# Fitting an antibody to the charged face of a DUF190 protein

How do you grip a surface crowded with charge? This site on a DUF190 domain-containing protein mixes arginines and lysines with acidic and greasy residues, spread over helices and loops. Water already solvates those charges well, so a binder has to compensate for the water it displaces.

The target sequence: MPNRFTVHHREVGMLRIYLKPSDKIGPRRFWGAKPLYRELIRTAKADGIINAVAQNTHYGFSNHEPIRENGSEIADPHLTICVELVGDRDQLDLFCRRHGDLLGDKVIVYN

The starting antibody Fv: VH: QVQLVQSGAEVKKPGSSVKVSCKASGGNFSDEDTHWVRQAPGQGLEWIGRIVPAIDEINYNQKFKGRATITADKSTSTAYMELSSLRSEDTAVYYCARRGYGPTGTFLYWGQGTLVTVSS VL: QIQLTQSPSSLSASVGDRVTITCSASSSVYGLYWYQQKPGKAPKAWIYYDDELQSGVPSRFSGSGSGTDYTLTISSLQPEDFATYYCQQNFDLPWTFGGGTKVEIK

The two are predicted to dock like this:
């Protein structure tokens, strides 16, 4: 019997959040704050988001900030990274409503 | 301030079902996830599952999938957990819990607990 | 499923003692939480993000660790600290708790 697969169509969305490696989550008591991109990924997983990745960029800028380029062996803490979430639109809308403190002033693109 | 109030203790026979309620006041019941955790006498804590009412998203611990049913009624801000085919090892205190606002991920708010006793 | 193994399962200590509790995960976690529970009560959030104290938690409590190995330390045990402590991970479903460490008066 030949193998079959089923195509399922879902109304999924994509949320792209542009930030820097040096961005940290909220106020912490002293120092040692956690990187924002890691917390976004962890939070997305806890919320049941289907896919969440953080992507480095080679050349660019975000939020009208200066252009940066990855041209050294040492990571630039200001080089833009993109956290991309894929999930149902309702999940992504809820993510934005629940986690506004994490998102703050970051550039966010819905598709 | 979030407050979670659960239904009263129950005594059940093996093979039956129990449905525990958790009424929330404060916070945003629809947008926030309500979790169920149990604790057998003298034992540790065990996560059963959760529901997010706004999007009707439900996740179960695989151990309880097929026996546990988690639902919510947004109009009364009440979550429910029903456990079927009860066994003596299901005797436990059942808690509802809600995560705190923001990125913490910790269970900041807990109901008072509901003792379910399963005895033959 | 990520299993959390707490050690010891119980300990006896005197007021003023330094107490250390460990929690070992079967695979790496990227955030660990601690709860305090007293008999007949629901657990209370105690430490989050491995090392952040919940509001109202005394500074004698501290958390540390990363990856698979985490600790909760009480620098000078007080009478109100006798309780059971649980670690918890929410990195991967199902969310799991450690078996608990009961801290008793000697």
């Amino acid at each position: 019997m030949p193998n079959r697969f089923t195509v399922h169509h879902r109304e999924v969305g994509m949320l792209r959040i542009y930030l820097k490696p040096s961005d940290k989550i909220g106020p912490r008591r002293f120092w040692g704050a956690k990187p924002l991109y890691r917390e976004l990924i962890r939070t997305a997983k806890a919320d049941g988001i289907i896919n969440a990745v953080a992507q480095n960029t080679h050349y660019g800028f975000s939020n009208h900030e200066p252009i940066r380029e990855n041209g050294s062996e040492i990571a630039d803490p200001h080089l833009t990274i993109c956290v991309e979430l894929v999930g149902d639109r309702d999940q992504l809308d809820l993510f934005c409503r629940r986690h506004g403190d994490l998102l703050g002033d970051k550039v966010i693109v819905y598709n | 301030q979030v407050q979670l109030v659960q239904s009263g203790a129950e005594v059940k026979k093996p093979g039956s079902s129990v449905k525990v309620s958790c009424k929330a006041s404060g916070g945003n019941f629809s947008d926030e996830d309500t979790h169920w955790v149990r604790q057998a006498p003298g034992q540790g804590l065990e996560w059963i599952g959760r529901i997010v009412p706004a999007i009707d998203e439900i996740n179960y611990n695989q151990k309880f999938k097929g026996r546990a049913t988690i639902t919510a009624d947004k109009s009364t801000s009440t979550a429910y957990m029903e456990l079927s085919s009860l066994r003596s090892e299901d005797t436990a205190v059942y808690y509802c819990a809600r995560r705190g606002y923001g990125p913490t991920g910790t269970f900041l708010y807990w109901g008072q607990g509901t003792l379910v006793t399963v005895s033959s | 499923q990520i299993q959390l193994t707490q050690s010891p399962s119980s300990l006896s200590a005197s007021v003023g003692d330094r107490v250390t509790i460990t929690c070992s995960a079967s695979s790496s976690v990227y955030g660990l939480y601690w709860y305090q529970q007293k008999p007949g009560k629901a657990p209370k959030a105690w430490i989050y993000y491995d090392d952040e104290l919940q509001s109202g938690v005394p500074s004698r409590f501290s958390g540390s660790g990363s990856g698979t190995d985490y600790t909760l330390t009480i620098s000078s045990l007080q009478p109100e600290d006798f309780a059971t402590y649980y670690c918890q991970q929410n990195f991967d479903l199902p969310w799991t708790f450690g078996g608990g460490t009961k801290v008793e008066i000697k």

Binder residues are marked HC (heavy chain) or LC (light chain), and unmarked residues belong to the target. Numbering runs sequentially along each chain. Every structure and binding effect here is a computed estimate, and none has been measured. Each variant is built on the incumbent, the best design so far.

## The light chain loops and the central helix

LC Y49 lies against I25, K34, E39 and R42, while LC F91 grazes K45. Is there any binding penalty from LC Y49W + LC F91W? None is predicted, and no bonus either, so the starting design stays. LC W49 keeps the tyrosine's hydrogen bond to E39 and trades I25 and R42 for G26 and P27, apparently an even exchange. LC W91 still only grazes K45.

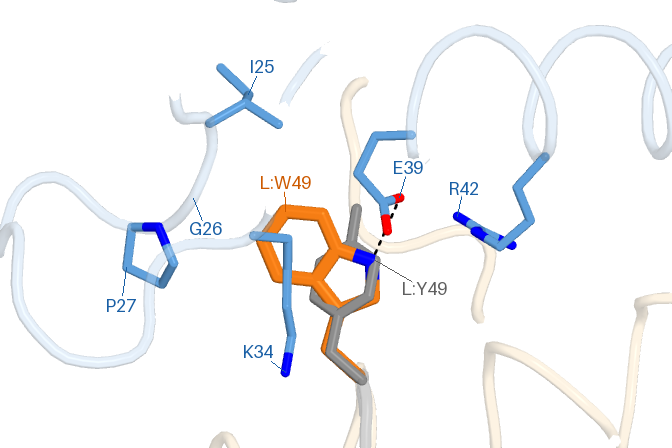
LC Y49W near I25, G26, P27, K34, E39 and R42, with the old side chain gray, the new one orange and the target's residues blue. In every panel, a dashed line is a polar contact in that particular model; the text follows the consensus of the predictions, so the two can differ.

HC R50 hydrogen-bonds to the backbone of A46 and D47, LC D92 forms a salt bridge with K45, and LC W95 rests on A46. Does HC R50N + LC D92W + LC W95I damage binding? It does: predicted binding suffers badly. The complex cannot be modelled reliably, so the cause is uncertain, though disturbing these neighboring contacts together may be too much.

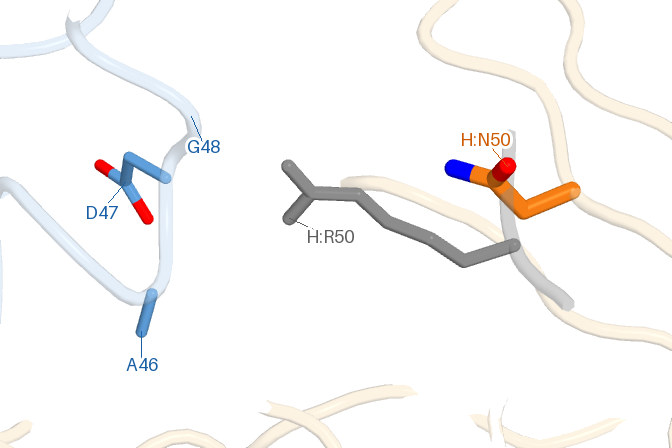
HC R50N beside A46, D47 and G48.

HC D31 touches L94, pairs with R97 and makes a backbone hydrogen bond with R98. HC R99 pairs with D47 but sits near the like-charged R98. Tighter or looser after HC D31W + HC R99Y? Far looser, by prediction, with no dependable bound arrangement. Aromatic rings presumably cannot stand in for the salt bridges.

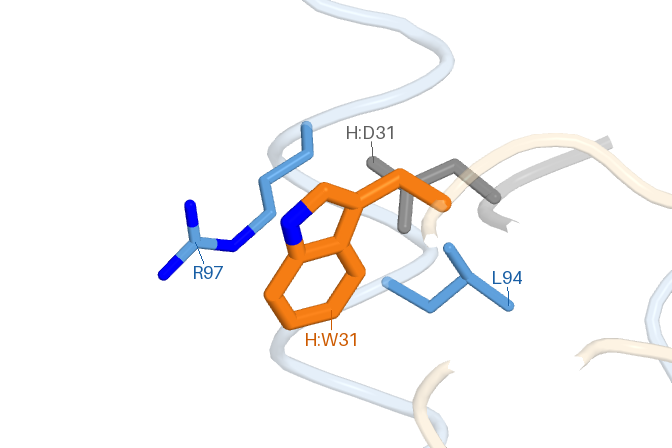
HC D31W beside L94 and R97.

HC V52 skims L94, LC Y30 skims R42, and LC Y49 holds the patch around E39. Is HC V52T + LC Y30E + LC Y49W bad news? No, good news: predicted binding rises, and this becomes the incumbent. LC E30 forms a salt bridge with R38 and settles against R42 with a backbone hydrogen bond. LC W49 covers I25, G26, K34 and E39, while HC T52 brushes L94 and R98. No single mutation can claim the gain.

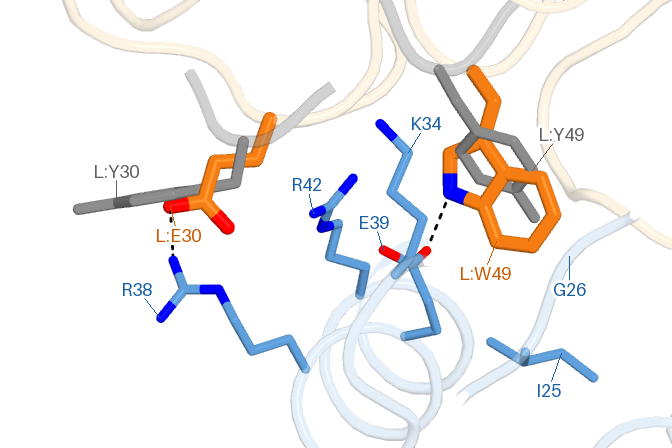
LC Y49W and LC Y30E among I25, G26, K34, R38, E39 and R42.

With LC E30 on R38, LC W49 on the I25 loop and LC F91 just reaching K45, which way does affinity move with LC E30Y + LC W49Y + LC F91Y? In the model it stays put, as does the incumbent. The R38 bridge and the I25 and G26 contacts go, while LC Y91 leans on K45. Either that compensates, or HC T52 matters more than its faint contacts suggest.

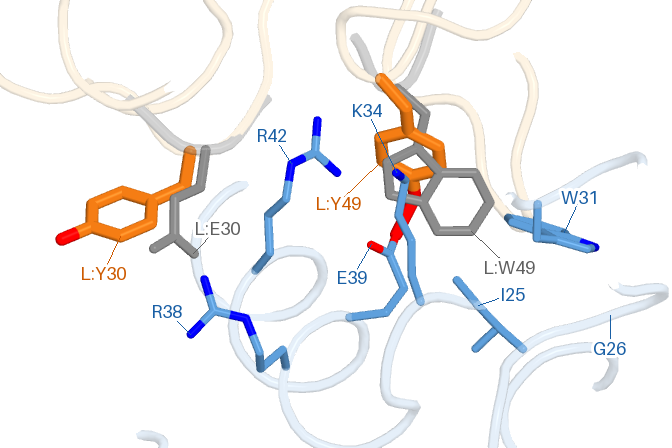
LC W49Y and LC E30Y near I25, G26, K34, R38, E39 and R42.

## Polar contacts around the rim

HC E57 hydrogen-bonds to Q91, and HC T104 has no lasting partner. Would HC E57N + HC T104I beat the incumbent? Probably not; they are predicted to be even. HC I104 meets R42 as the shorter HC N57 loses the hydrogen bond, so the effects may cancel.

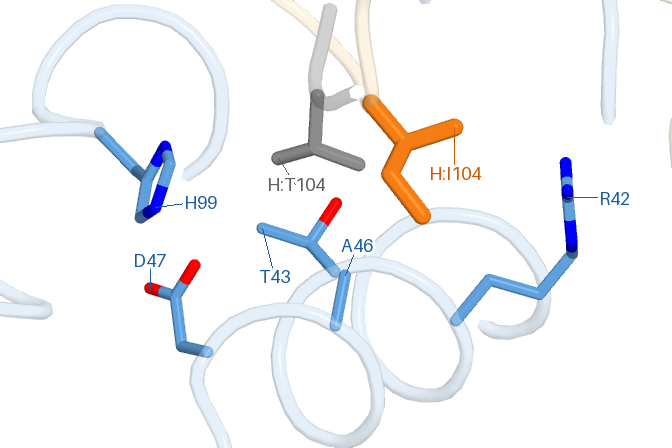
HC T104I near R42, T43, A46, D47 and H99.

HC D31 pairs with R97, and LC E30 with R38. Any penalty from HC D31E + LC E30Y? The model finds neither penalty nor bonus. HC E31 preserves its bridge, LC Y30 lies along R38 and R42, and LC W49 adds a backbone hydrogen bond with K34. A ring against these arginines may serve about as well as an acid.

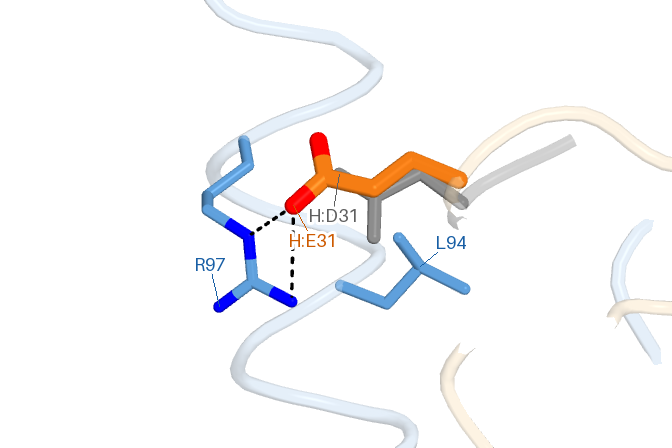
HC D31E beside L94 and R97.

LC E52 brushes P27 in the incumbent, and LC D92 pairs with K45. Does LC E52M + LC D92E hurt? No, predicted binding is stable. LC M52 nestles against G26, P27 and K34, but LC E92 lets go of K45 and HC D33 loses its bridge to R98. New packing may offset the lost charge pairs.

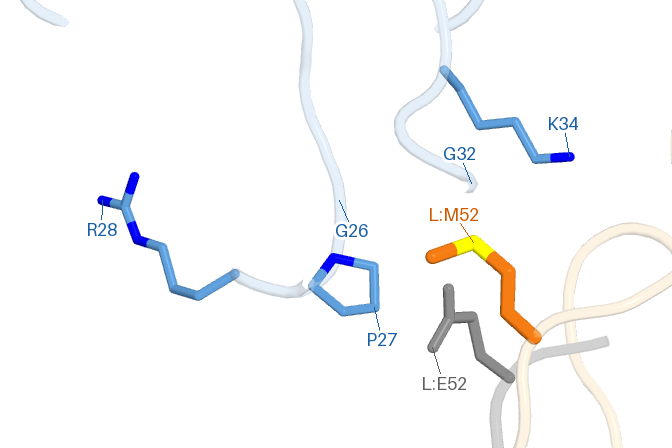
LC E52M among G26, P27, R28, G32 and K34.

LC E30Q + LC D92N neutralizes the acids paired with R38 and K45. Tighter or looser? Neither, really, in the prediction. Both bridges disappear, but LC Q30 keeps the backbone hydrogen bond with R42 and LC N92 hydrogen-bonds to K45. Neutral polar groups seem sufficient here.

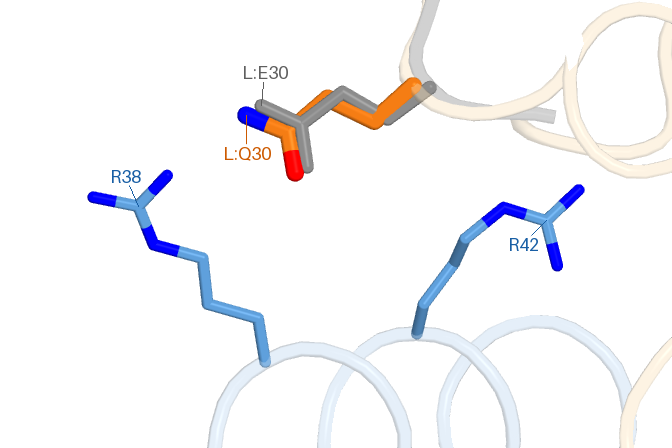
LC E30Q beside R38 and R42.

HC E57D + LC E30Y alters the partners of Q91 and R38. Is that bad news? It is neutral news for computed binding. HC D57 scarcely reaches Q91, LC Y30 rests on R42, and HC R50 loses its bond to A46. A new backbone hydrogen bond between LC W49 and K34 may help balance the losses.

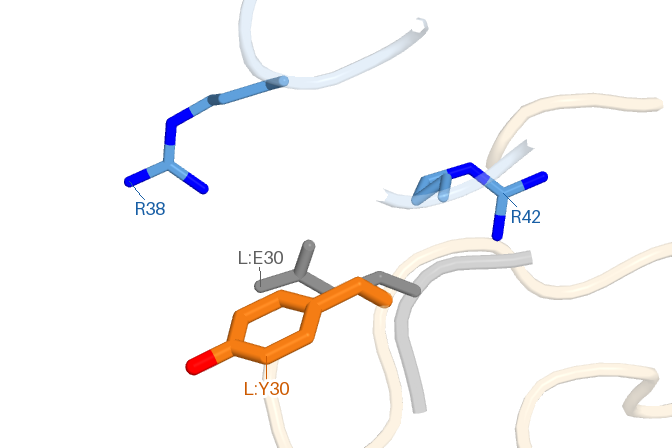
LC E30Y beside R38 and R42.

## The helix from D90 to R98 and its neighbors

HC E32 makes only glancing contact with R98, as LC W95 now does with A46. Where does affinity go with HC E32W + LC W95M? Nowhere, the model suggests, so the incumbent is still HC V52T + LC Y30E + LC Y49W. HC W32 presses on R98 while LC M95 disengages, plausibly another even trade.

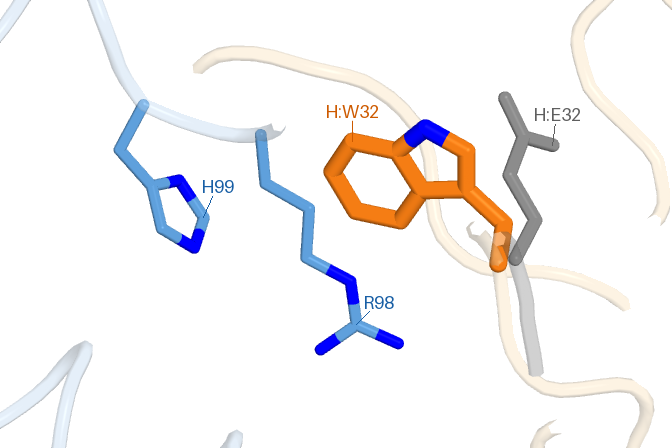
HC E32W beside R98 and H99.

HC E57 hydrogen-bonds to Q91, and LC F91 hardly reaches K45. Would HC E57Q + LC F91W outdo the incumbent? Most likely, yes: predicted binding improves, and both mutations are kept. HC Q57 retains Q91 and adds a hydrogen bond to the D47 backbone, perhaps because an amide can donate where a carboxylate cannot. LC W91 now lies against R42. Either change, or both, could be responsible.

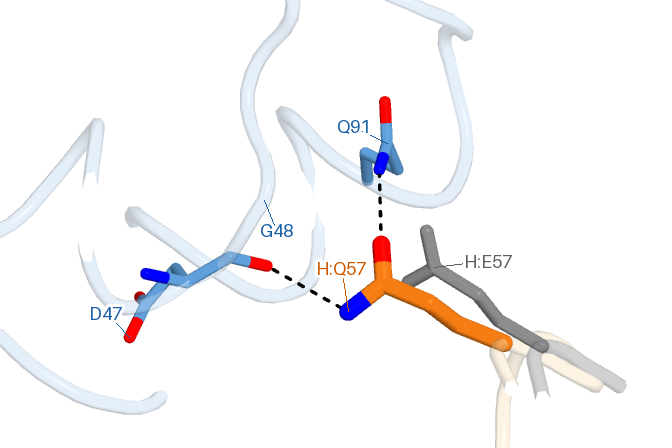
HC E57Q near D47, G48 and Q91.

HC I55 sits against D90, Q91 and L94, and LC W91 against R42. Is there a cost to HC I55Y + LC W91D? Yes, predicted binding weakens. HC Y55 keeps the same neighbors, LC D91 gains a bridge to R42 and a backbone hydrogen bond with K45, and LC Y33 hydrogen-bonds to R42. These contacts don't explain the decline, though losing a large ring or stripping water from an acid might.

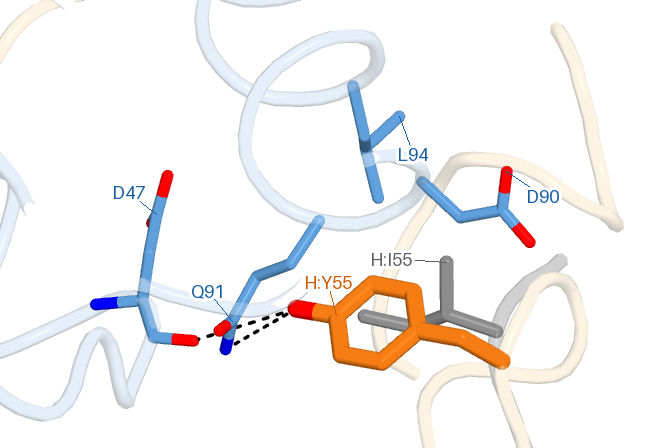
HC I55Y among D47, D90, Q91 and L94.

HC A54 grazes R97, and LC E30 pairs with R38. Does HC A54G + LC E30R do damage? It does; modelled binding suffers. HC G54 loses contact, and LC R30 puts a positive charge beside R38, although LC Y33 gains a hydrogen bond to R42. Since tyrosine and glutamine are tolerated at LC position 30, repulsion is a likelier cause than the missing bridge. The glycine may also loosen its loop.

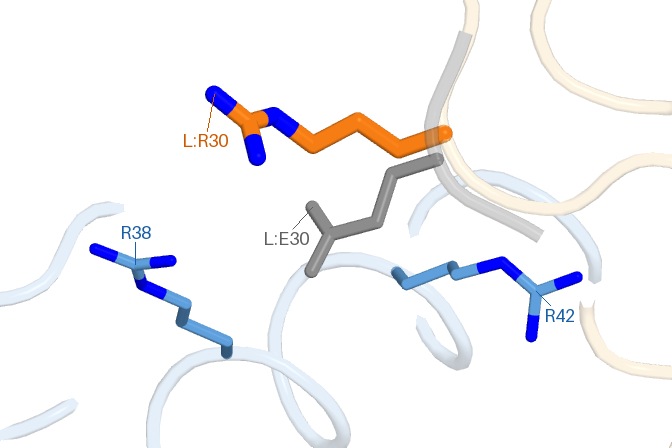
LC E30R beside R38 and R42.

## The heavy chain's third loop

Neither HC E32 nor HC G100 holds the target consistently in the incumbent. Which way does affinity move with HC E32D + HC G100D? Upward, by prediction, making this the new incumbent. HC D32 merely brushes R98 and HC D100 finds no steady partner, so the benefit looks indirect. HC Y101 now hydrogen-bonds to R98 and touches H99, HC P103 reaches D101, and HC R99 no longer crowds R98. The loop may have settled into a better fit.

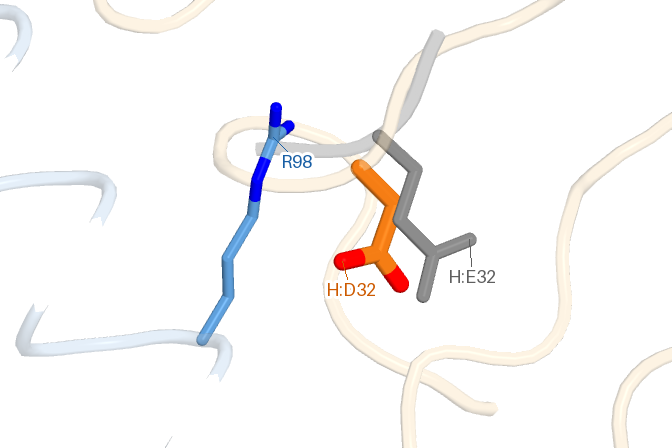
HC E32D beside R98.

HC P103 tucks against I25, D101 and L102, while LC W49 covers I25, G26, K34 and E39. Would HC P103D + LC W49Y beat the incumbent? Probably not; it is predicted to fall short. HC D103 disengages, and LC Y49 exchanges I25 and G26 for R42. HC Y101 loses its hydrogen bond to R98, and LC E52 loses its hold on P27 and R28. Earlier variants tolerate LC Y49, so suspicion falls on replacing a rigid, nonpolar proline with an acid beside D101.

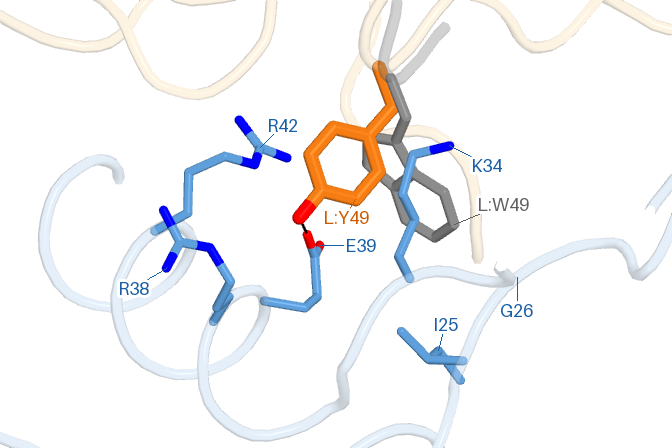
LC W49Y near I25, G26, K34, R38, E39 and R42.

## The whole interface

The best design carries HC E32D + HC V52T + HC E57Q + HC G100D + LC Y30E + LC Y49W + LC F91W. It is predicted to bind far better than the start, though confidence in its modelled interface is only moderate.

Its sequence: VH: QVQLVQSGAEVKKPGSSVKVSCKASGGNFSDDDTHWVRQAPGQGLEWIGRITPAIDQINYNQKFKGRATITADKSTSTAYMELSSLRSEDTAVYYCARRDYGPTGTFLYWGQGTLVTVSS VL: QIQLTQSPSSLSASVGDRVTITCSASSSVEGLYWYQQKPGKAPKAWIYWDDELQSGVPSRFSGSGSGTDYTLTISSLQPEDFATYYCQQNWDLPWTFGGGTKVEIK

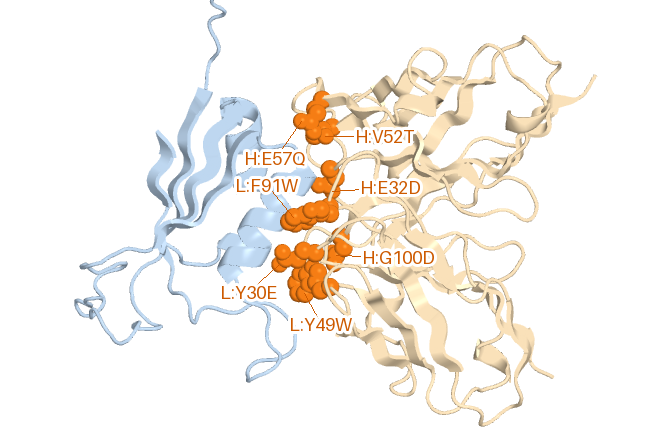
The final complex, with the target pale blue, the binder pale orange and the side chains that differ from the start as orange spheres.

The predictions favor acids facing the target's basic residues: HC D31 at R97, HC D33 at R98, and LC D51 and LC E52 by R28 and K34. LC E30 and LC D92 follow that pattern, although neutral amides also serve. Around A46 and D47, the favored design uses hydrogen-bond donors at HC R50 and HC Q57 and a positive charge at HC R99.

For packing, the models favor aromatics at LC positions 49 and 91, with compact nonpolar residues at HC I55 and HC P103. HC D32 and HC D100 are favored as a pair, despite little direct contact.

The warnings all come from combined mutations, so they are tentative. Avoid a positive charge facing R38, acids in place of HC P103 or LC W91, and stripping several charged partners at once from K45, D47 and R97.